Mutating a nanobody against a TPR repeat-containing protein

The target was a TPR repeat-containing protein from Planctomycetota, possibly a single domain of it. The site was a mostly helical surface where hydrophobic side chains lay beside several glutamates.

Target sequence: MSRREKIEAMLVDDPTDTFLRYSLAMEFRSEGNSEQSLEKLGELTRDKEPYVPAFFMAGQQLVELGRVDEARGMLRDGIEEARRQGNSHAAAEMSELLASLGSLGEGSDADEDDDL

Starting nanobody: QVKLQQSGGGLVQPGGSLRLSCAASESLGNFLITGWYRQAPGNQRELVATITLGGSTNYADSVKGRFTISRDNAKNTVYLQMNNLEPGDTAVYYCNLVRPKSFSSTEKYWGQGTQVTVSS

Modelled complex:
Amino acid sequence: MSRREKIEAMLVDDPTDTFLRYSLAMEFRSEGNSEQSLEKLGELTRDKEPYVPAFFMAGQQLVELGRVDEARGMLRDGIEEARRQGNSHAAAEMSELLASLGSLGEGSDADEDDDL
Amino acid sequence: QVKLQQSGGGLVQPGGSLRLSCAASESLGNFLITGWYRQAPGNQRELVATITLGGSTNYADSVKGRFTISRDNAKNTVYLQMNNLEPGDTAVYYCNLVRPKSFSSTEKYWGQGTQVTVSS
């Protein structure tokens, strides 16, 4: 029984558990199933209480796949959410990754600026 | 522990060319982004060029069309080809490798720095 199948079985009993859902996304990633992984991470970013690590991990996967514009968008959204949650460490880490993608300080690479 | 060894700097006249090299002690496939930064005396370190694992590149406006980032995965080496050098390009150049980590962090590795001096 694969690690993914074990996590799926645990989710039958606890279908809303954030850590299990995140773990499932990471197992899809490790299996090379990037589309399923990104889908599951996207769900976590849209939860009533968004899971900040999901923004960061989705951003990293998008960079790995060469989808850099999408990665910038995910990281900007994650930074905003991390700040709203008072998680300054996560906001700083995502900001550093965003800067490495060539942002000239903020919003210069997108059609719609965020007033952060 | 990742080790980075830089080479290729030196003194060059305006209009000249240099190629910087940065050899990593492990596969470049382990890093999300690799790139080059520079720092002139009295200035903050600034991004020069980056290349993602997927091959997307980004350049500072001041170097576009003159500098090219590339990599050789067989040699675990990232390069910066610098053409048509100007006195304003004088700086210490650092290679940078960024490794992904789980959750809200990355690990960053820096080369030792290599001096580039553009002077007549």
């Amino acid at each position: 029984m694969s690690r993914r199948e074990k996590i799926e079985a645990m989710l039958v009993d606890d279908p809303t558990d954030t850590f299990l859902r995140y773990s499932l996304a990471m197992e899809f990633r490790s299996e090379g199933n990037s589309e399923q992984s990104l889908e599951k991470l996207g769900e976590l970013t849209r939860d009533k209480e968004p899971y900040v690590p999901a923004f960061f991990m989705a951003g990293q996967q998008l960079v790995e796949l060469g989808r850099v514009d999408e990665a910038r968008g995910m990281l900007r959204d994650g930074i905003e959410e991390a700040r709203r949650q008072g998680n300054s460490h996560a906001a700083a880490e995502m900001s550093e990754l965003l800067a490495s993608l060539g942002s000239l300080g903020e919003g210069s690479d997108a059609d719609e600026d965020d007033d952060l | 522990q990742v080790k980075l060894q830089q080479s290729g700097g030196g003194l060059v006249q305006p209009g000249g060319s240099l190629r910087l090299s940065c050899a990593a002690s492990e596969s470049l496939g382990n890093f999300l982004i690799t790139g080059w930064y520079r720092q002139a005396p009295g200035n903050q370190r600034e991004l020069v060029a980056t290349i993602t694992l997927g091959g997307s590149t980004n350049y500072a406006d001041s170097v576009k069309g003159r500098f090219t980032i590339s990599r050789d995965n067989a040699k675990n080496t990232v390069y910066l080809q610098m053409n048509n050098l100007e006195p304003g390009d004088t700086a210490v150049y650092y290679c940078n490798l960024v490794r992904p980590k789980s959750f809200s962090s990355t690990e960053k590795y820096w080369g030792q720095g290599t001096q580039v001096t553009v002077s007549s």

Every structure and binding outcome here came from computation, and none was measured. Residues are numbered sequentially along each chain, not by an antibody convention.

At the start, the binder's CDR1 and CDR2 loops lay against target residues including V63, E64 and L101, while CDR3 reached Y22, P53, F56 and the helix bearing A90, E93 and E96. Each candidate was made from the best design so far, called the baseline, and compared with it.

The first candidate, K108→S in CDR3, gave a loss of predicted affinity. The lysine had rested against target E96 and formed a salt bridge with it. Serine is short and uncharged, so losing that pairing was a likely cause, although the mutant could not be placed reliably on the target.

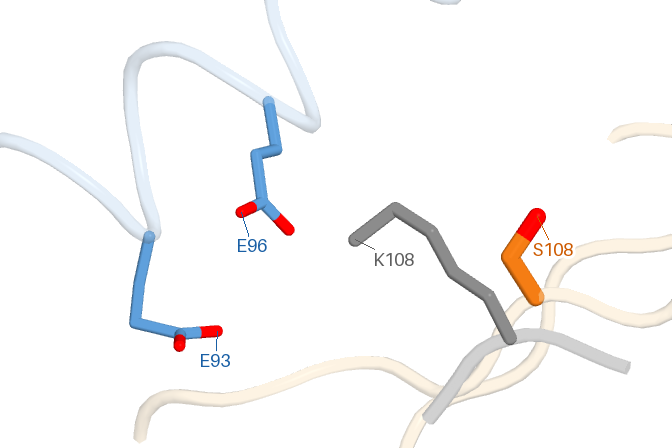
Binder K108→S near target E93 and E96, with the old side chain gray, the new one orange and target residues blue. The close-ups each come from a single predicted structure, whose polar contacts are dashed; only those that persist from model to model count as bonds in the text.

The binder bearing G54→I and S56→G in CDR2 and S104→F in CDR3 was predicted to stick worse than the baseline. Binder G54 had grazed target V63 and E64, binder S56 had grazed target G66 and V68, and binder S104 had sat against target A90. No dependable complex emerged, and the loss could not be assigned to any one mutation.

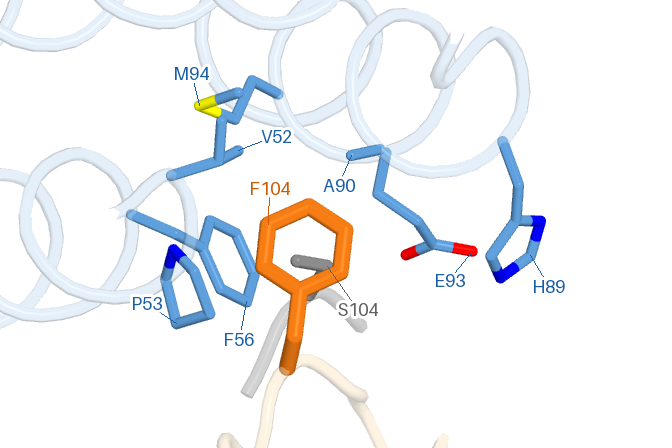
Binder S104→F among target V52, P53, F56, H89, A90, E93 and M94.

Computed binding strength for L32→Y, in CDR1, seemed lower than for the baseline. The leucine had nestled among target Q60, V63, E64 and L97. A larger, rigid ring may not have fitted there, though the new arrangement was too uncertain to show it.

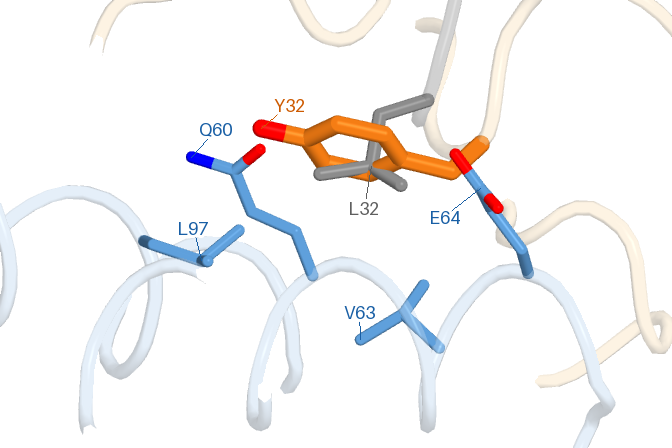
Binder L32→Y beside target Q60, V63, E64 and L97.

With S104→N, the target was expected to be held about equally tightly. The serine had touched target A90, whereas the asparagine leaned on target P53. Trading one small contact for another apparently gained little, and the starting design remained the baseline.

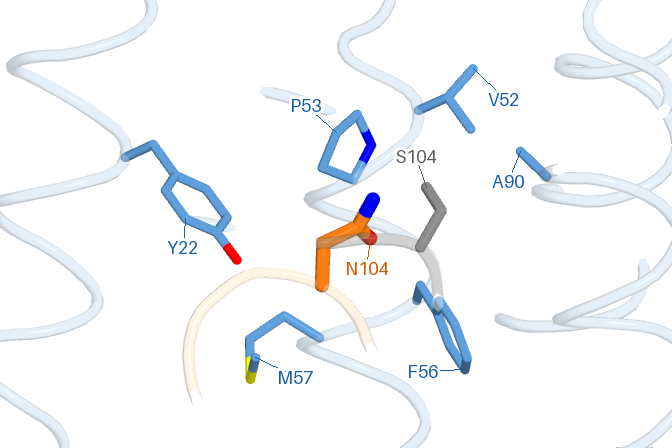
Binder S104→N with target Y22, V52, P53, F56, M57 and A90.

In the candidate combining T52→E and L53→Y in CDR2 with K108→W, the binder's modelled hold was weaker. The original residues had contacted target V63, E64 and E96, respectively. Their replacements brought a charge to a hydrophobic contact, added bulk and removed a salt-bridging lysine. Any of these could have mattered, and there was no trustworthy structure to distinguish them.

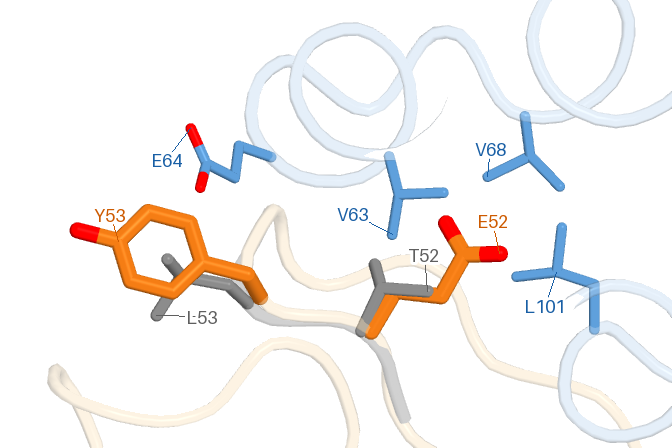
Binder L53→Y and T52→E, laid onto the earlier design's pose, near target V63, E64, V68 and L101.

The CDR2 mutation G54→S brought a gain in predicted affinity and was carried forward. Glycine had skimmed target V63 and E64, and serine made similarly faint contact with V63 and G66. Elsewhere, binder S104 came away from target A90. These contacts did not explain the gain.

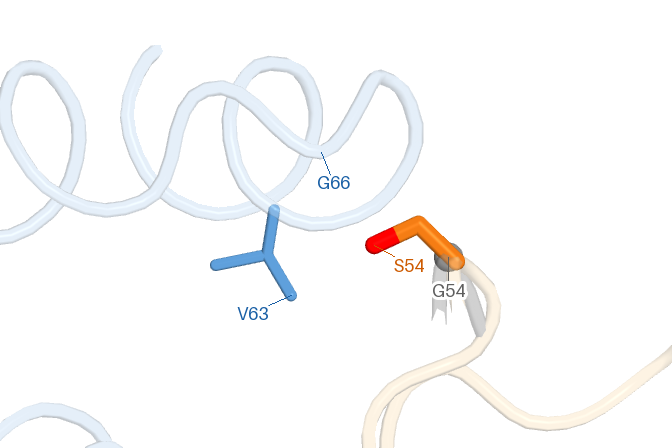
Binder G54→S near target V63 and G66, with the old binder laid onto the new pose.

The candidate bearing K108→H was predicted to stick less well than the new baseline, in which the lysine formed salt bridges with both target E93 and E96. Histidine still lay against E96 but made neither bridge. Since histidine is shorter and mostly neutral, this suggested, as serine had, that the position benefited from a positive charge with some reach.

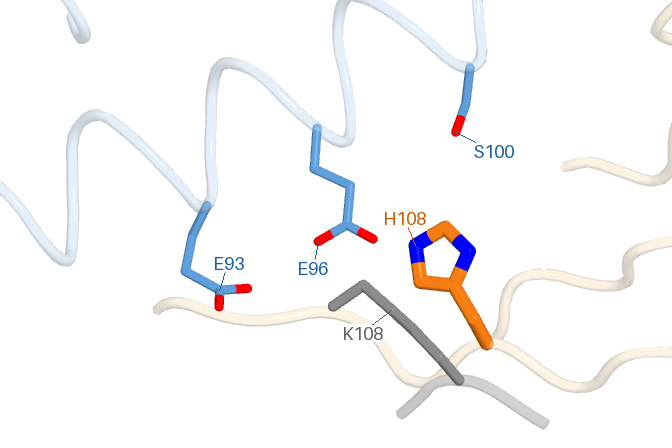
Binder K108→H beside target E93, E96 and S100.

Computed binding strength for T106→I, in CDR3, was far higher than for the baseline. The threonine had rested on target F56. Isoleucine kept that contact, reached target E96 and L97, and restored a backbone hydrogen bond to target E93 seen in the starting design. Exchanging a hydroxyl for more hydrocarbon probably suited the greasy surface of F56 and L97.

Binder P100 also settled against target Q60. The gain came despite lost contacts between binder L32 and target L97 and between binder N58 and target L101, and despite binder K108 giving up its bridge to target E93. T106→I joined G54→S in the baseline.

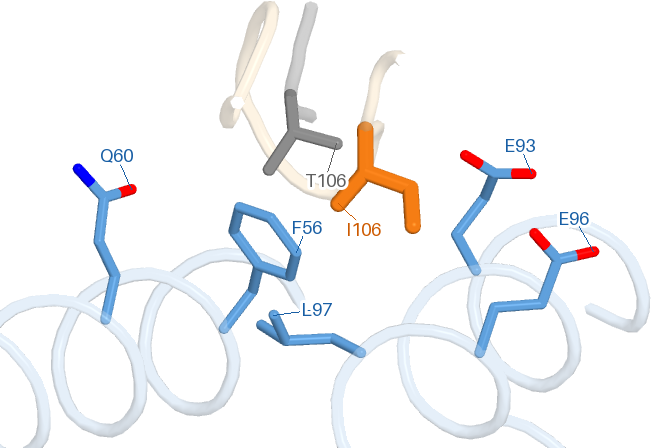
Binder T106→I among target F56, Q60, E93, E96 and L97.

With T52→E alone, the target was expected to be held far more weakly. The threonine had lain against target V63, and the mutant had no clear binding arrangement. A carboxylate is costly to shield from water, and a valine offers no compensating partner, which may explain why this mutation was damaging even by itself.

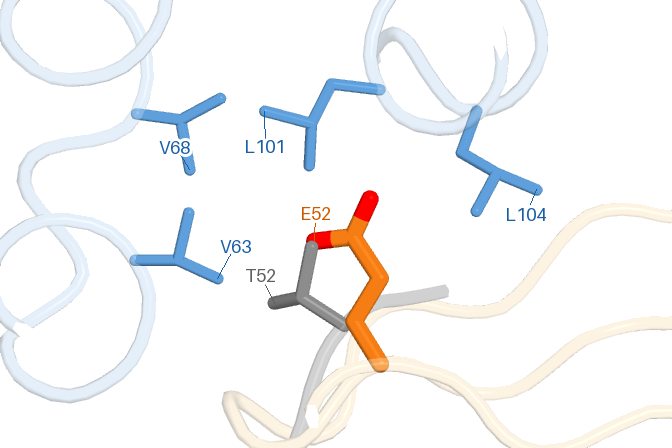
Binder T52→E near target V63, V68, L101 and L104.

In the I33→M candidate, the binder's modelled hold was much weaker. This CDR1 isoleucine had pressed against target S100 and L101, but the methionine's position could not be established. Both are hydrophobic, so the compact, branched shape of isoleucine was perhaps what mattered.

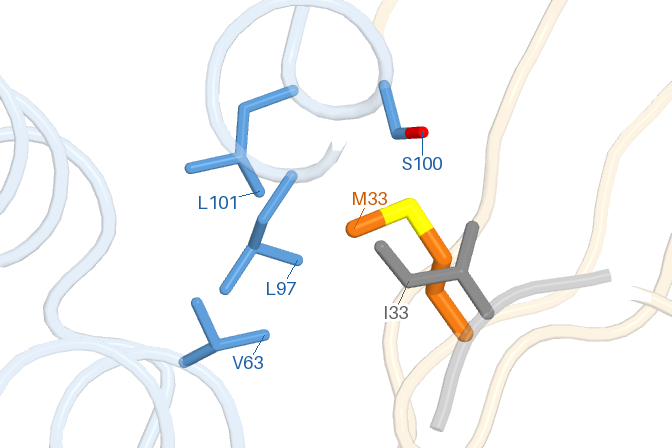
Binder I33→M with target V63, L97, S100 and L101.

Y59→E, in CDR2, left predicted affinity about level and was not kept. The tyrosine had only brushed target L104, and the glutamate found no lasting partner, although binder N58 gained a hydrogen bond to the backbone of target L101. The charge was probably tolerated because it lay at the fringe of the interface.

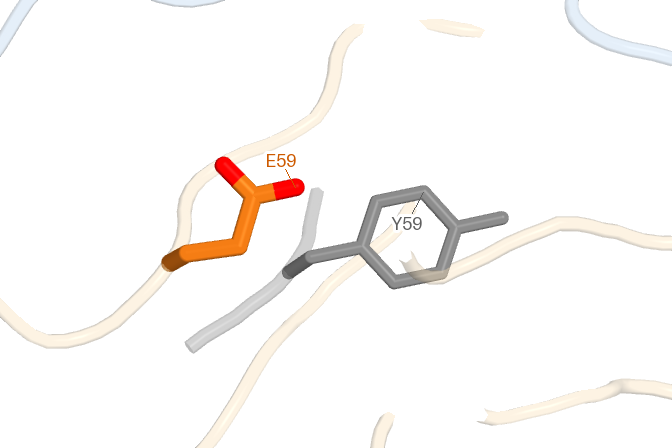
Binder Y59→E, with no target residue close enough to be drawn.

The binder bearing N58→L, F103→R and I106→V was predicted to stick far worse than the baseline. Binder N58 in CDR2 had lightly touched target R72 and the stretch from L101 to L104. In CDR3, F103 had lain on target Y22 and P53, and I106 on target F56, E96 and L97. Losing an aromatic ring or shortening the isoleucine could each have hurt, but the mutations came together and yielded no reliable complex.

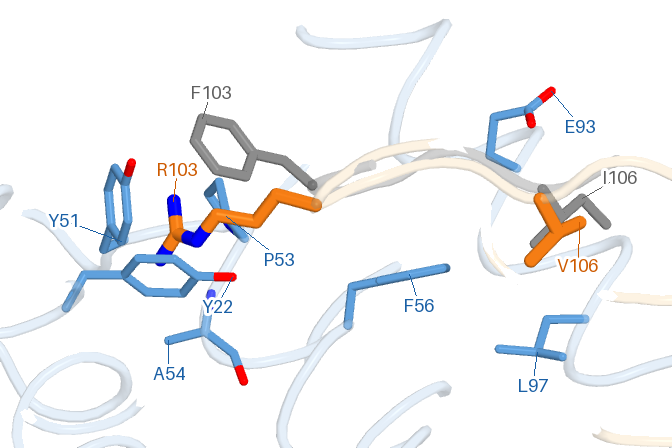
Binder F103→R and I106→V, laid onto the earlier design's pose, near target Y22, P53, F56, E93 and L97.

Computed binding strength for the candidate with S56→N, V98→L and S104→M seemed higher than for the baseline. Binder N56 sat against target G66 and V68, which serine had only grazed, while L98 in CDR3 remained in faint contact. Binder S104 had touched target F56 and A90 in this baseline. Methionine kept both, extended to target P53 and M94, and made a backbone hydrogen bond to target H89.

Binder L47, N58 and I106 also gained contacts with target S100, L101 and E93, respectively. A flexible hydrophobic chain filling the space around position 104 was a plausible contribution, but no mutation was tested alone. All three entered the baseline.

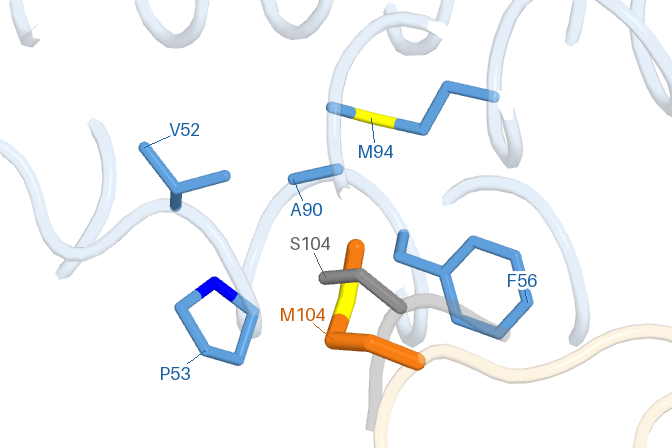
Binder S104→M among target V52, P53, F56, A90 and M94.

With L98→V, F103→L and M104→F, the target was expected to be held more weakly. Binder V98 only skimmed target S100, and binder L103 still met target Y22 and P53. The new phenylalanine covered the methionine's partners plus target V52 and E93, but lacked the hydrogen bond to H89. Binder L47, T50 and N58 also lost their interactions with target S100 and L101, so broader contact in one place may have come at the expense of fit elsewhere.

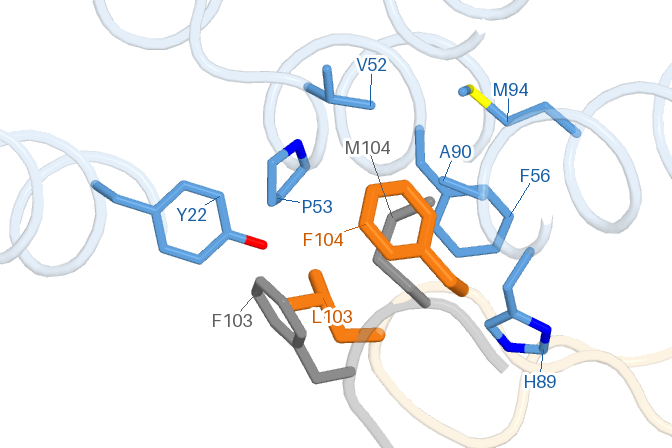
Binder M104→F and F103→L with target Y22, P53, F56, H89, A90 and M94.

In the L98→F candidate, the binder's modelled hold was weaker. Leucine had hovered at the edge of target E96, L97 and S100, and phenylalanine pressed against them. However, binder I106 lost its contact with target L97, suggesting that the ring crowded a more useful neighbour.

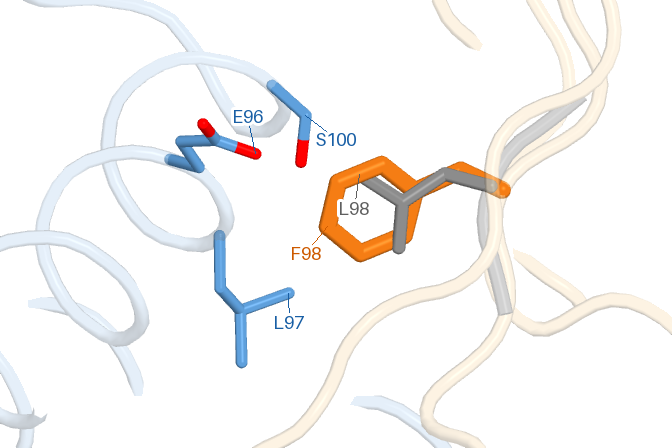
Binder L98→F beside target E96, L97 and S100.

Together, N56→A, P100→W and S105→G gave a large loss of predicted affinity. Alanine retained only a faint touch on target V68, and glycine, like the serine before it, made little contact. Tryptophan kept the proline's partners, target F56 and Q60, and added G59 and L97, the latter now also met by binder L98. Meanwhile, binder M104 lost target M94 and its hydrogen bond to H89. Removing a proline and adding a glycine may have loosened CDR3, though the individual effects were unresolved.

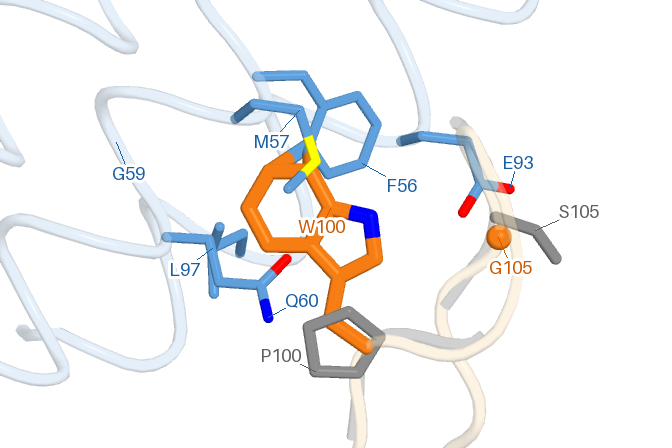
Binder P100→W and S105→G near target F56, G59, Q60, E93 and L97.

The binder bearing I106→R was predicted to stick far worse than the baseline. Arginine formed salt bridges with target E93 and E96, but gave up the isoleucine's contacts with F56 and L97 and its backbone hydrogen bond to E93. The binder shifted, its P100 leaving target F56 and its M104 losing the bond to target H89. Pairing charges apparently could not replace the hydrophobic fit here.

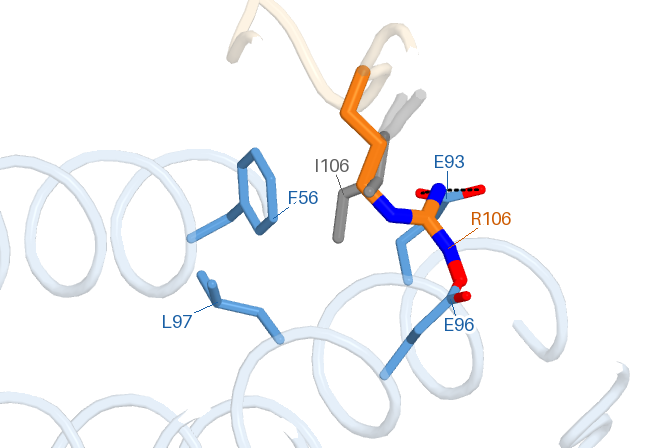
Binder I106→R among target F56, E93, E96 and L97.

Computed binding strength for the candidate with L98→V, F103→E and I106→T was far lower than for the baseline. Valine made no persistent contact, while glutamate stayed on target Y22 and P53 and added a hydrogen bond to Y51. Threonine kept the backbone bond to target E93 and added another hydrogen bond to it, but no longer covered F56 or L97. Binder K108 moved against target E96, and binder P100 left target F56. The pattern echoed I106→R, with polar contacts gained and hydrophobic ones lost, although any of the three mutations could have contributed.

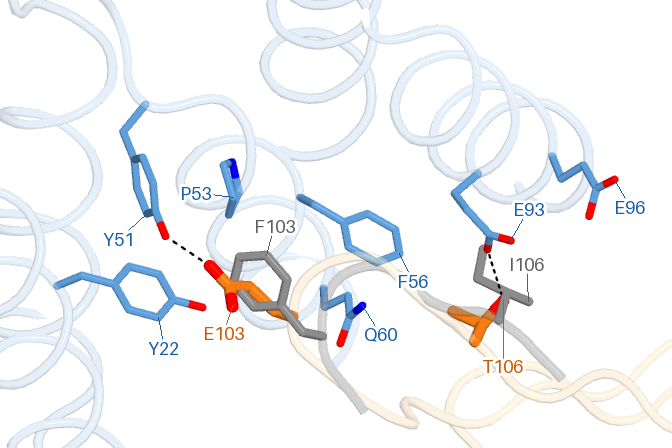
Binder I106→T and F103→E with target Y22, Y51, P53, F56, E93 and E96.

The best design overall carried G54→S, S56→N, V98→L, S104→M and T106→I. It was predicted to bind far better than the starting nanobody, and its interface was modelled with confidence.

Final nanobody: QVKLQQSGGGLVQPGGSLRLSCAASESLGNFLITGWYRQAPGNQRELVATITLSGNTNYADSVKGRFTISRDNAKNTVYLQMNNLEPGDTAVYYCNLLRPKSFMSIEKYWGQGTQVTVSS

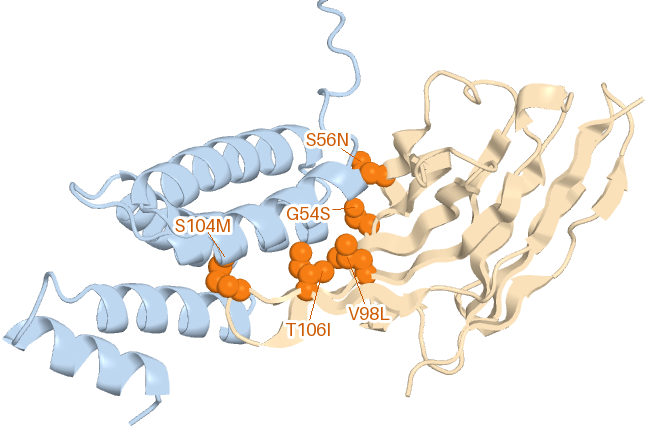
The whole final complex, with the target pale blue, the binder pale orange and side chains that differ from the start as orange spheres.

Against this target, the predictions favored a CDR3 that laid hydrophobic side chains across the helices. The clearest case was isoleucine at binder position 106, lying on target F56 and L97 with a backbone hydrogen bond to E93. Around it, binder M104 reached target P53, A90 and M94, binder F103 covered target Y22 and P53, and binder P100 met target F56 and Q60, although support for those three residues came only from combined mutations. Lysine at binder position 108, paired with target E96, was preferred to serine or histidine.

In the other loops, the predictions favored leucine at binder position 32, branched isoleucine at 33 and small, uncharged threonine at 52, facing target V63, E64, S100 and L101. Serine at binder position 54 helped for no evident reason, and asparagine at 56 belonged to a favorable combination. They disfavored an acid at binder position 52, aromatic bulk at 32 or 98, and exchanging the hydrophobic contact at 106 for polar interactions. Extra contacts were no guarantee of tighter predicted binding when neighbouring residues lost theirs.